The target is the UPF0102 protein SAMN05444166_5756. Its binding site combines a largely hydrophobic helix face, charged at one end, with a nearby strand and the C-terminal tail. The binder is a 120-residue nanobody.

Target sequence: MNPIVRAALNRLLGSRGERHAARYLREQGFRILAKGYRTPLGEIDLIARDGDVLVFVEVKSRRQGQPAEAVTLEKQRRLTMAALQFLARHRLLENQQARFDVVAIVWPDDRKAPTVEHFRNAFEAVGRGQMFR

Starting nanobody: QVQLVESGGGLVQAGGSLRLSCAASGFLSRFLLMNWFRRAPGKEREFVAAIETIEGIAFYTDSVQGRFTISRDHAKNTVSLQMNSLRPEDTAVYYCAALGIAGGRVRSYWGQGTRVTVSA

Co-folded model of the target and the binder:
Amino acid sequence: MNPIVRAALNRLLGSRGERHAARYLREQGFRILAKGYRTPLGEIDLIARDGDVLVFVEVKSRRQGQPAEAVTLEKQRRLTMAALQFLARHRLLENQQARFDVVAIVWPDDRKAPTVEHFRNAFEAVGRGQMFR
Amino acid sequence: QVQLVESGGGLVQAGGSLRLSCAASGFLSRFLLMNWFRRAPGKEREFVAAIETIEGIAFYTDSVQGRFTISRDHAKNTVSLQMNSLRPEDTAVYYCAALGIAGGRVRSYWGQGTRVTVSA
């Protein structure tokens, strides 16, 4: 496959993946609060409520047969910082439950519907060794 | 025990400058974001600025962007807010806060606040 065509297809899959993940989460009873929330540290793909819990969602798309890629520690840190900025700006500062989920959209080669892998609590907020000093 | 102590507030004329400081002490390992919030008379506490503790990346509310600069001094364990081009609407009590997420919950610690008054 032409590398330019592959890059364009990967961007299209990412966009479709985010819409599909949002639909999946709504079907699971989540309320979507924001899509594509941008901060200087990066973008949070979806912000949702699962009951009283705020859920910060990383959406990953891949084609069937490609290896799954873990959310790197650096991405986890950036997602944590963006989530804290969201919480601060919206004054969600006391007793708010919060977690990080990963939703993987796996696209089959045969044009069938994609499969969804939902990893609840996929990682903890990055707090180890982050003393203010 | 986490303790945050603000200083540097005062009275200043519009267009002037002030520098606020927040001395942090105690165990802050759960806190990744240091913040300034403010509360104007009769209003709710609002976000002003934040700095994350690893790369020092800063964020600002729109109304202070370009006028305020948050910074940290890692050696002194302080966070500062340089406030330039002050306006009467910046009048508020300014609070330092440490935020993090631990055990699936938001954790926050707050200072007592320092008063800033900007006269016309």

Every structure and binding effect here is computed rather than measured. Residues are numbered sequentially along each chain, not by an antibody scheme.

Initially, the binder's CDR1 touches target Met81 and Leu84, CDR2 faces target Glu74, Arg77 and Arg78, and CDR3 pairs with the target backbone at Gln96 and Ala98. Each mutant is compared with the parent sequence, meaning the best design so far, and only improvements are carried forward.

Q: Is Asn35Ser+Glu55Asp expected to increase the binder's affinity for the target?

A: No; a decrease is expected. Binder position 35 makes little contact either way. In CDR2, the shorter Asp55 keeps the salt bridge to target Arg77 but trades Arg78 for Arg128. Binder Leu99 also loses target Ala88, so looser helix packing may contribute.

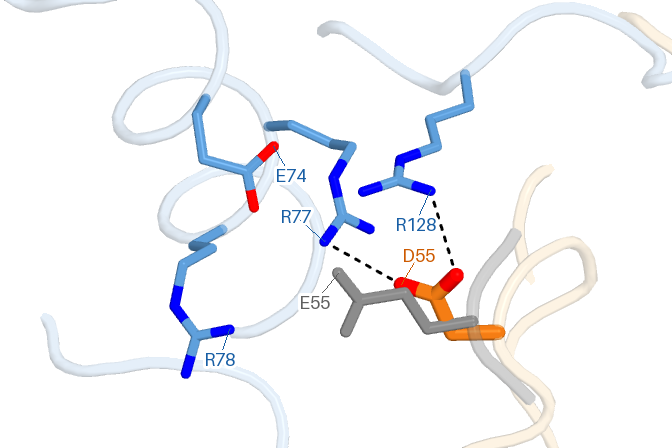
Glu55Asp, with the old side chain gray, the new one orange, and target Glu74, Arg77, Arg78 and Arg128 blue. Only one of the repeated predictions is pictured each time, with dashes for its possible hydrogen bonds; only those that persist from model to model count as bonds in the text.

Q: If you try Phe27Tyr+Met34Phe+Ile101Phe, what outcome for binding would you anticipate?

A: A predicted decline. Neither new CDR1 ring finds a steady partner. In CDR3, Phe101 reaches target Thr80 and Ala125 but leaves Ala98, and binder Ser108 loses its hydrogen bond to the target's Leu93 backbone. The bulkier ring may unsettle the loop.

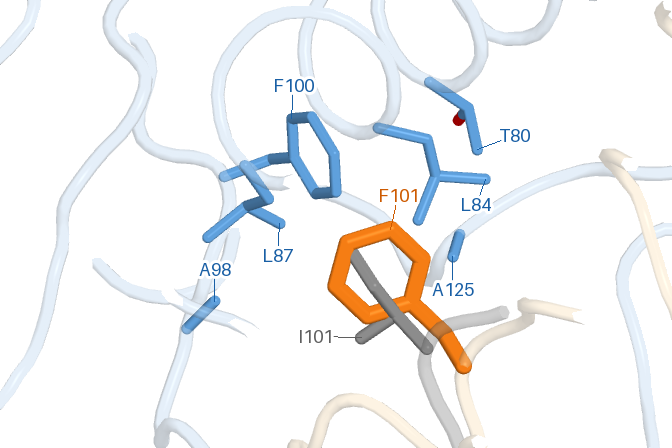
Ile101Phe among target Thr80, Leu84, Leu87, Ala98, Phe100 and Ala125.

Q: Is the Leu32His+Ile54Gly+Ser108Thr mutant a weaker or stronger partner for the target?

A: Stronger, by prediction, and it becomes the parent sequence. In CDR1, His32 keeps target Met81 and Gly127 and exchanges Gln130 for Leu84; its flat ring may fit well between helix and tail. Binder Gly54 gives up target Arg77 while neighboring Thr53 gains target Met131, perhaps because glycine frees CDR2 to adjust. Binder Thr108 preserves serine's hydrogen bond. No single mutation can take the credit.

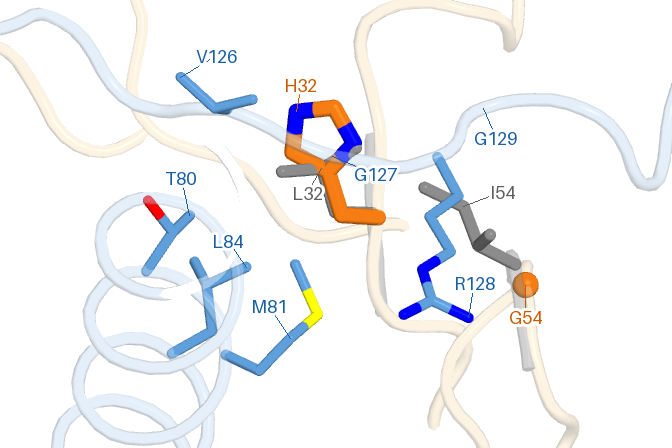
Leu32His and Ile54Gly near target Met81, Leu84, Gly127 and Arg128.

Q: How would you classify the effect of Glu55Val+Phe59Gln on affinity: enhancing, neutral or detrimental?

A: Neutral, as modelled, so the parent sequence stays. In CDR2, Val55 still touches target Arg128 but cannot form glutamate's salt bridge. Binder Gln59 adds target Pro40 and Leu41 to its contact with Gln85. Loss and gain may cancel, or both may be minor.

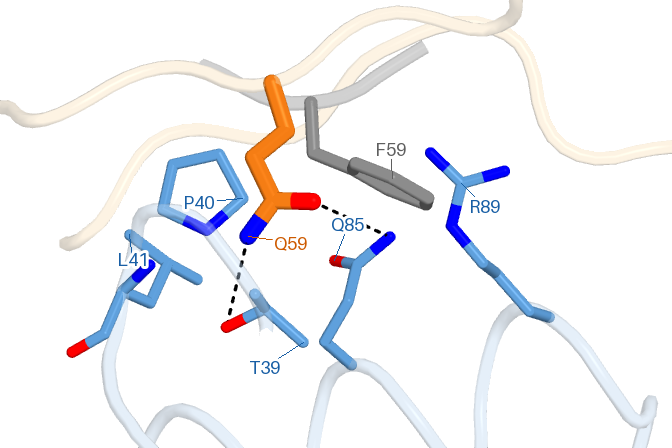
Phe59Gln beside target Pro40, Leu41 and Gln85.

Q: After Glu55Tyr+Leu99Phe, how well does this binder bind?

A: Far less well, the prediction says. Binder Tyr55 rests against target Arg77, forfeiting the Arg128 salt bridge. In CDR3, Phe99 loses target Leu84, and the binder's framework residues Phe37 and Phe47 both leave target Ala88. A large ring at 99 may prop the binder away from the helix.

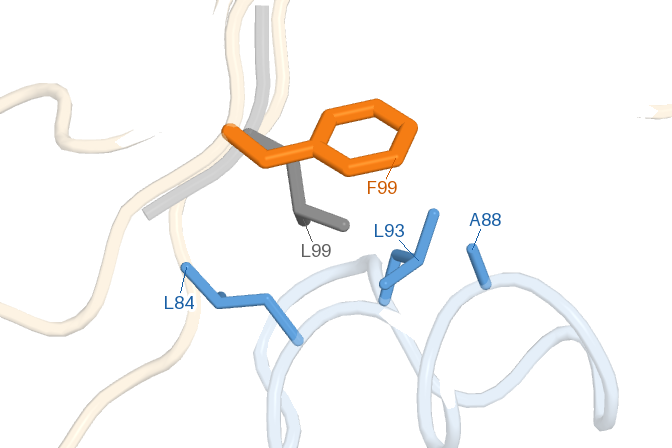
Leu99Phe with target Leu84, Ala88 and Leu93.

Q: Is His32Leu+Leu99Ala expected to raise affinity?

A: No; a decrease is expected. Binder Leu32 holds target Met81 but not Leu84 or Gly127, and the small Ala99 reaches only target Leu93, losing Leu84 and Ala88. Both mutations withdraw packing from the hydrophobic helix face, a likely source of the decline.

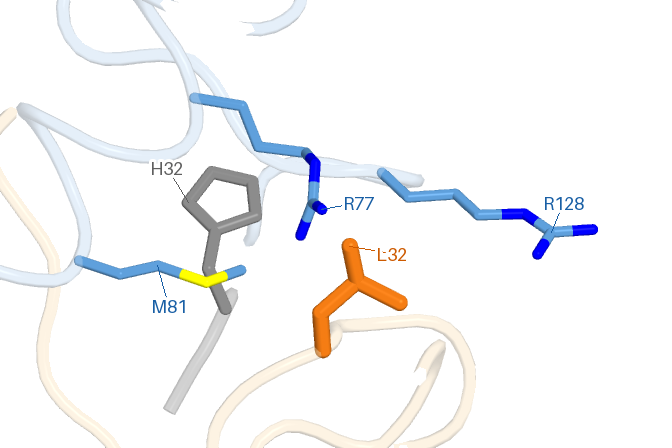
His32Leu near target Arg77, Met81 and Arg128, with the old binder laid onto the new pose.

Q: What would you anticipate for binding with Ser29His+His32Ala+Gly100Arg?

A: A computed decline. Binder Ala32 only grazes target Met81, and His29 merely brushes the tail. In CDR3, Arg100 gains target Gln130, and salt bridges form elsewhere, but these apparently cannot make up for the missing ring and lost contacts with target Met131 and Phe132.

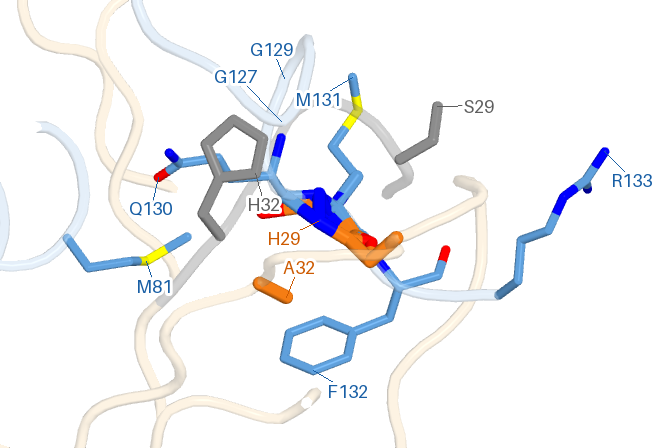
His32Ala and Ser29His near target Met81, Gly127, Gln130 and Arg133.

Q: Does His32Asn+Glu55Arg make a weaker or stronger partner?

A: Weaker, as modelled. Binder Asn32 keeps the helix contacts but loses target Gly127, and binder Thr53 leaves target Met131. The charge reversal at binder position 55 turns repulsion from target Glu74 into a salt bridge, although the target's positive Arg77 is close. A looser hold on the tail may outweigh that pairing.

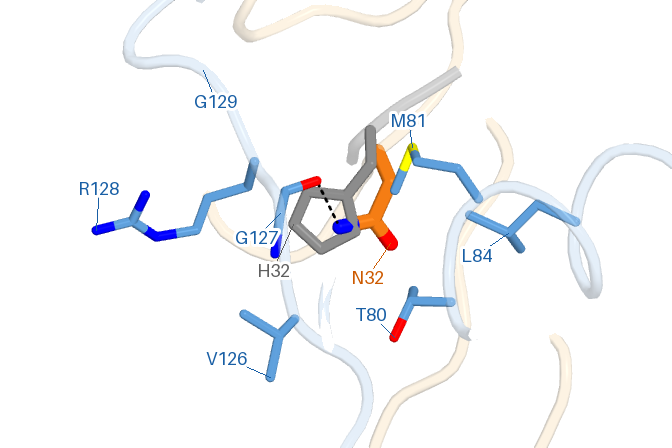
His32Asn with target Met81, Leu84 and Gly127.

Q: Is Glu55Arg+Phe59Tyr enhancing, neutral or detrimental for affinity?

A: Enhancing, by prediction, and this mutant becomes the parent sequence. Binder Arg55 again pairs with target Glu74 and also lies against Arg77, while Tyr59 moves from target Gln85 to Leu41. Binder His32 gains target Thr80, Ala125 and Arg128, though some framework contacts disappear. Since the previous mutant also carries Arg55, the difference presumably comes from keeping His32, adding Tyr59, or both.

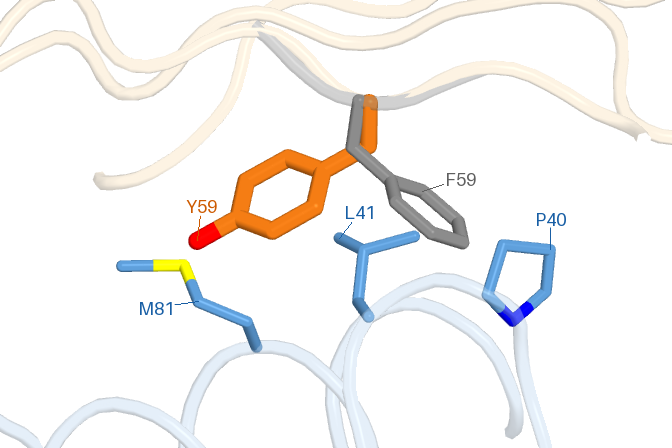
Phe59Tyr near target Pro40, Leu41 and Met81, with the old binder laid onto the new pose.

Q: How well does the binder bind after Phe31Asp+Arg55Lys+Gly100Val?

A: Much less well, in the model. It adopts a different pose, with binder Asp31 pairing with target Arg19, outside the original site. Binder Lys55 lacks the bridge to target Glu74 and sits near the like-charged Arg11, while binder Val100 has no steady partner. Such a rearrangement obscures which mutation is responsible.

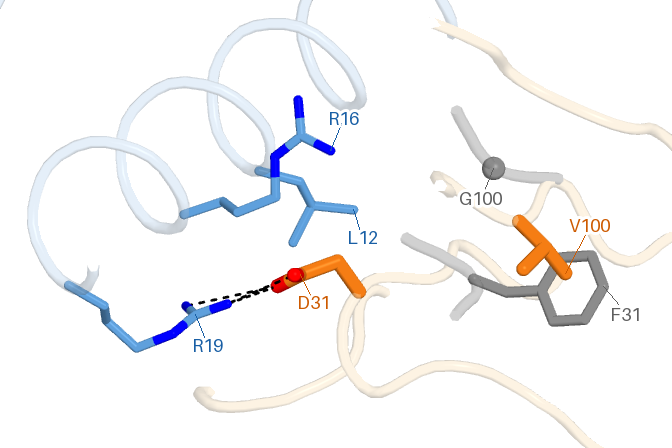
Phe31Asp and Gly100Val with target Leu12, Arg16 and Arg19, the old binder overlaid on the new pose.

Q: Should we expect Glu52Trp+Thr53Val to increase affinity?

A: No; a large decrease is expected. In CDR2, Trp52 spreads from target Met81 onto Leu41, Leu84 and Gln85. But Val53 lacks the hydroxyl that bonds to the target's Gly129 backbone, and binder His32 loses target Thr80, Ala125 and Val126. The added hydrophobic bulk seems to come at the expense of the existing fit.

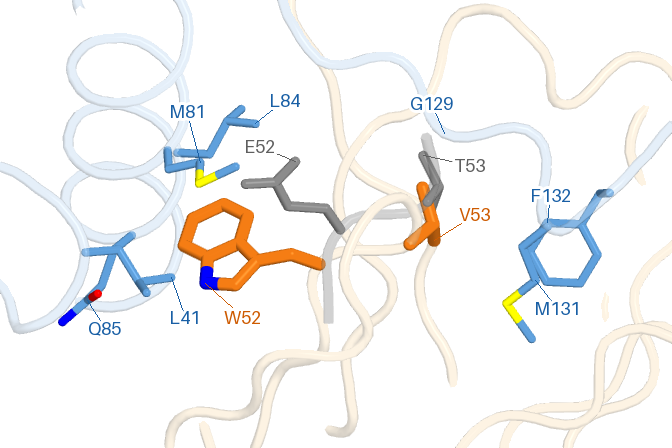
Glu52Trp and Thr53Val with target Leu41, Met81, Leu84, Gln85, Gly129 and Met131.

Q: If you try Arg30Ile+Thr53Trp, what happens to binding?

A: A decline is predicted. Binder position 30 has little contact before or after. Binder Trp53 loses the hydrogen bond to target Gly129 and only skims Gln130 and Met131. The pose shifts and binder His32 leaves target Thr80, Leu84 and Ala125, suggesting that tryptophan fits poorly beside the tail.

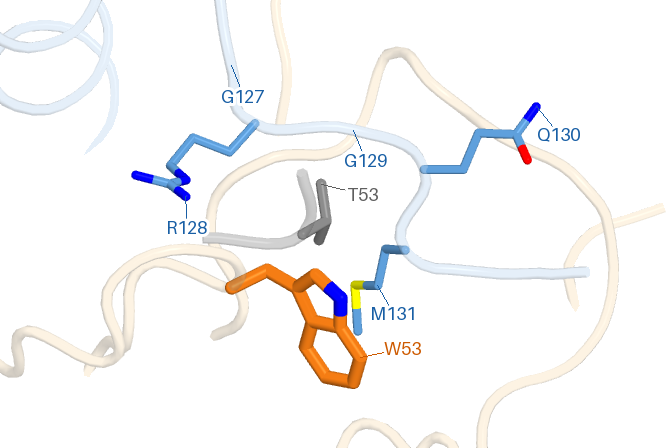
Thr53Trp beside target Gly129, Gln130 and Met131.

Q: Is the Ser29Thr+Arg55Phe+Ile101Val mutant a weaker or stronger partner?

A: Far weaker, as computed. Binder Val101, just one carbon smaller, keeps target Ala125 but loses Leu84, Leu87 and Phe100. Binder Phe55 cannot form a salt bridge with target Glu74. New tail contacts, including binder Thr29 against target Phe132, apparently do not compensate.

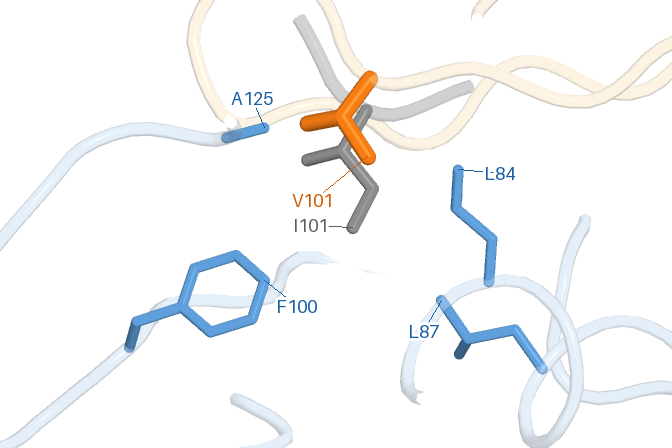
Ile101Val among target Leu84, Leu87, Phe100 and Ala125.

Q: Would you class Leu28Val+Gly104Asn as enhancing, neutral or detrimental?

A: Neutral, by prediction, and neither mutation is kept. Binder Val28 still touches target Phe132. In CDR3, Asn104 retains the hydrogen bond to target Ala98, which runs between backbones and so need not depend on the side chain.

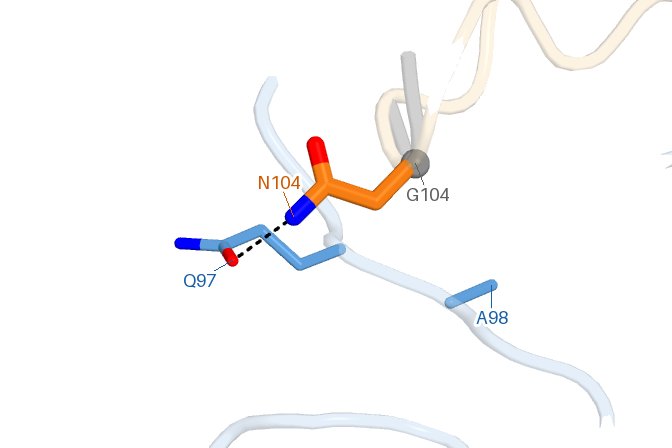
Gly104Asn beside target Gln97 and Ala98.

Q: After Ser29Asn+His32Asp+Gly104Leu, how well does this binder bind?

A: It is predicted to bind far less well. The pose changes: binder Asn29 has no steady contact, Asp32 only brushes target Leu12, and Leu104 lies against target Leu13, Arg62, Arg63 and Trp107, its backbone pairing gone. The cost of burying a carboxylate against target Met81 and Leu84 is one plausible cause.

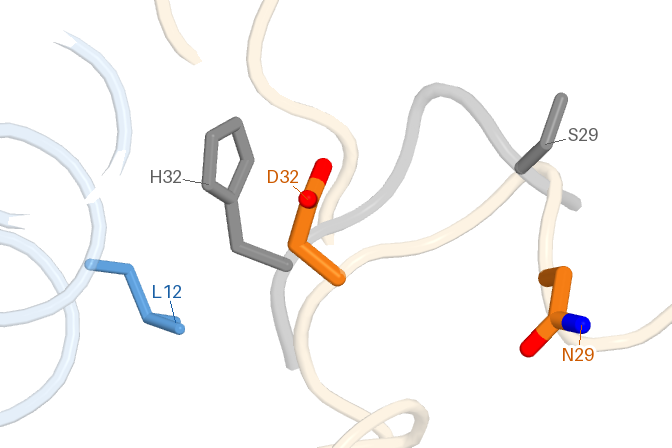
His32Asp and Ser29Asn with target Leu12, the old binder overlaid on the new pose.

Q: Is Tyr59Phe+Leu99Met expected to increase affinity?

A: No; a decrease is expected. Binder Phe59 keeps target Leu41 and adds Gln85, while Met99 extends to target Leu87 and Leu93. Binder His32 loses target Ala125 and binder Leu33 loses target Leu41, but given the gains, the contacts do not clearly explain this result.

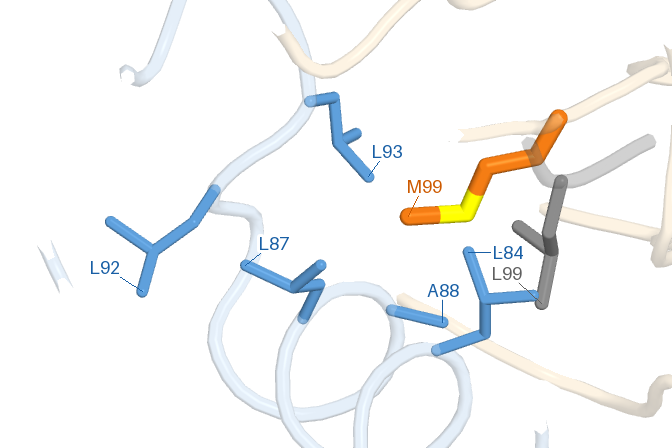
Leu99Met with target Leu84, Leu87, Ala88 and Leu93.

The best design overall carries Leu32His+Ile54Gly+Glu55Arg+Phe59Tyr+Ser108Thr. It is predicted to be a far better binder than the starting nanobody, and its interface is modelled with confidence.

Final nanobody: QVQLVESGGGLVQAGGSLRLSCAASGFLSRFHLMNWFRRAPGKEREFVAAIETGRGIAYYTDSVQGRFTISRDHAKNTVSLQMNSLRPEDTAVYYCAALGIAGGRVRTYWGQGTRVTVSA

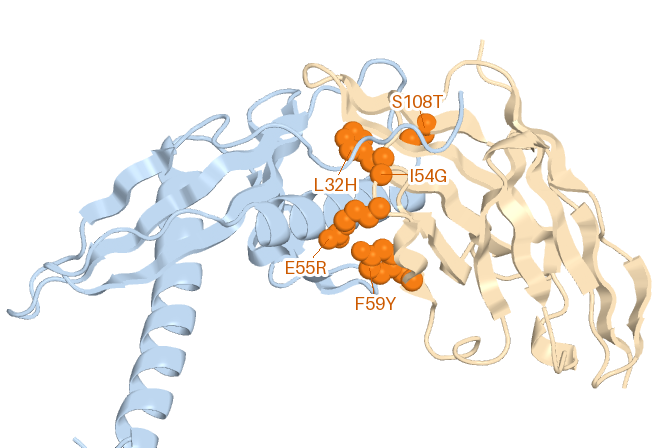
The final complex, with the target pale blue, the binder pale orange and side chains that differ from the start as orange spheres.

The predictions favor a binder that covers the target's hydrophobic helix while holding its tail and strand. Because every mutant combines mutations, the preferences at single positions are inferences. Histidine at binder position 32 links target Met81 and Leu84 to the tail, and every mutant replacing it fares worse. Binder Leu99 and Ile101 supply medium-sized aliphatic packing around target Leu84, Leu87 and Ala88. The binder backbone at 104 and 106 pairs with target Ala98 and Gln96, with glycine or asparagine tolerated at 104.

In CDR2, the predictions favor a small hydroxyl side chain at 53 for the target's Gly129 backbone, and Arg55 facing target Glu74 together with Tyr59 on target Leu41. They argue against aromatic bulk at binder positions 52, 53, 99 and 101, smaller side chains at 32, 99 and 101, and aspartate at 31 or 32.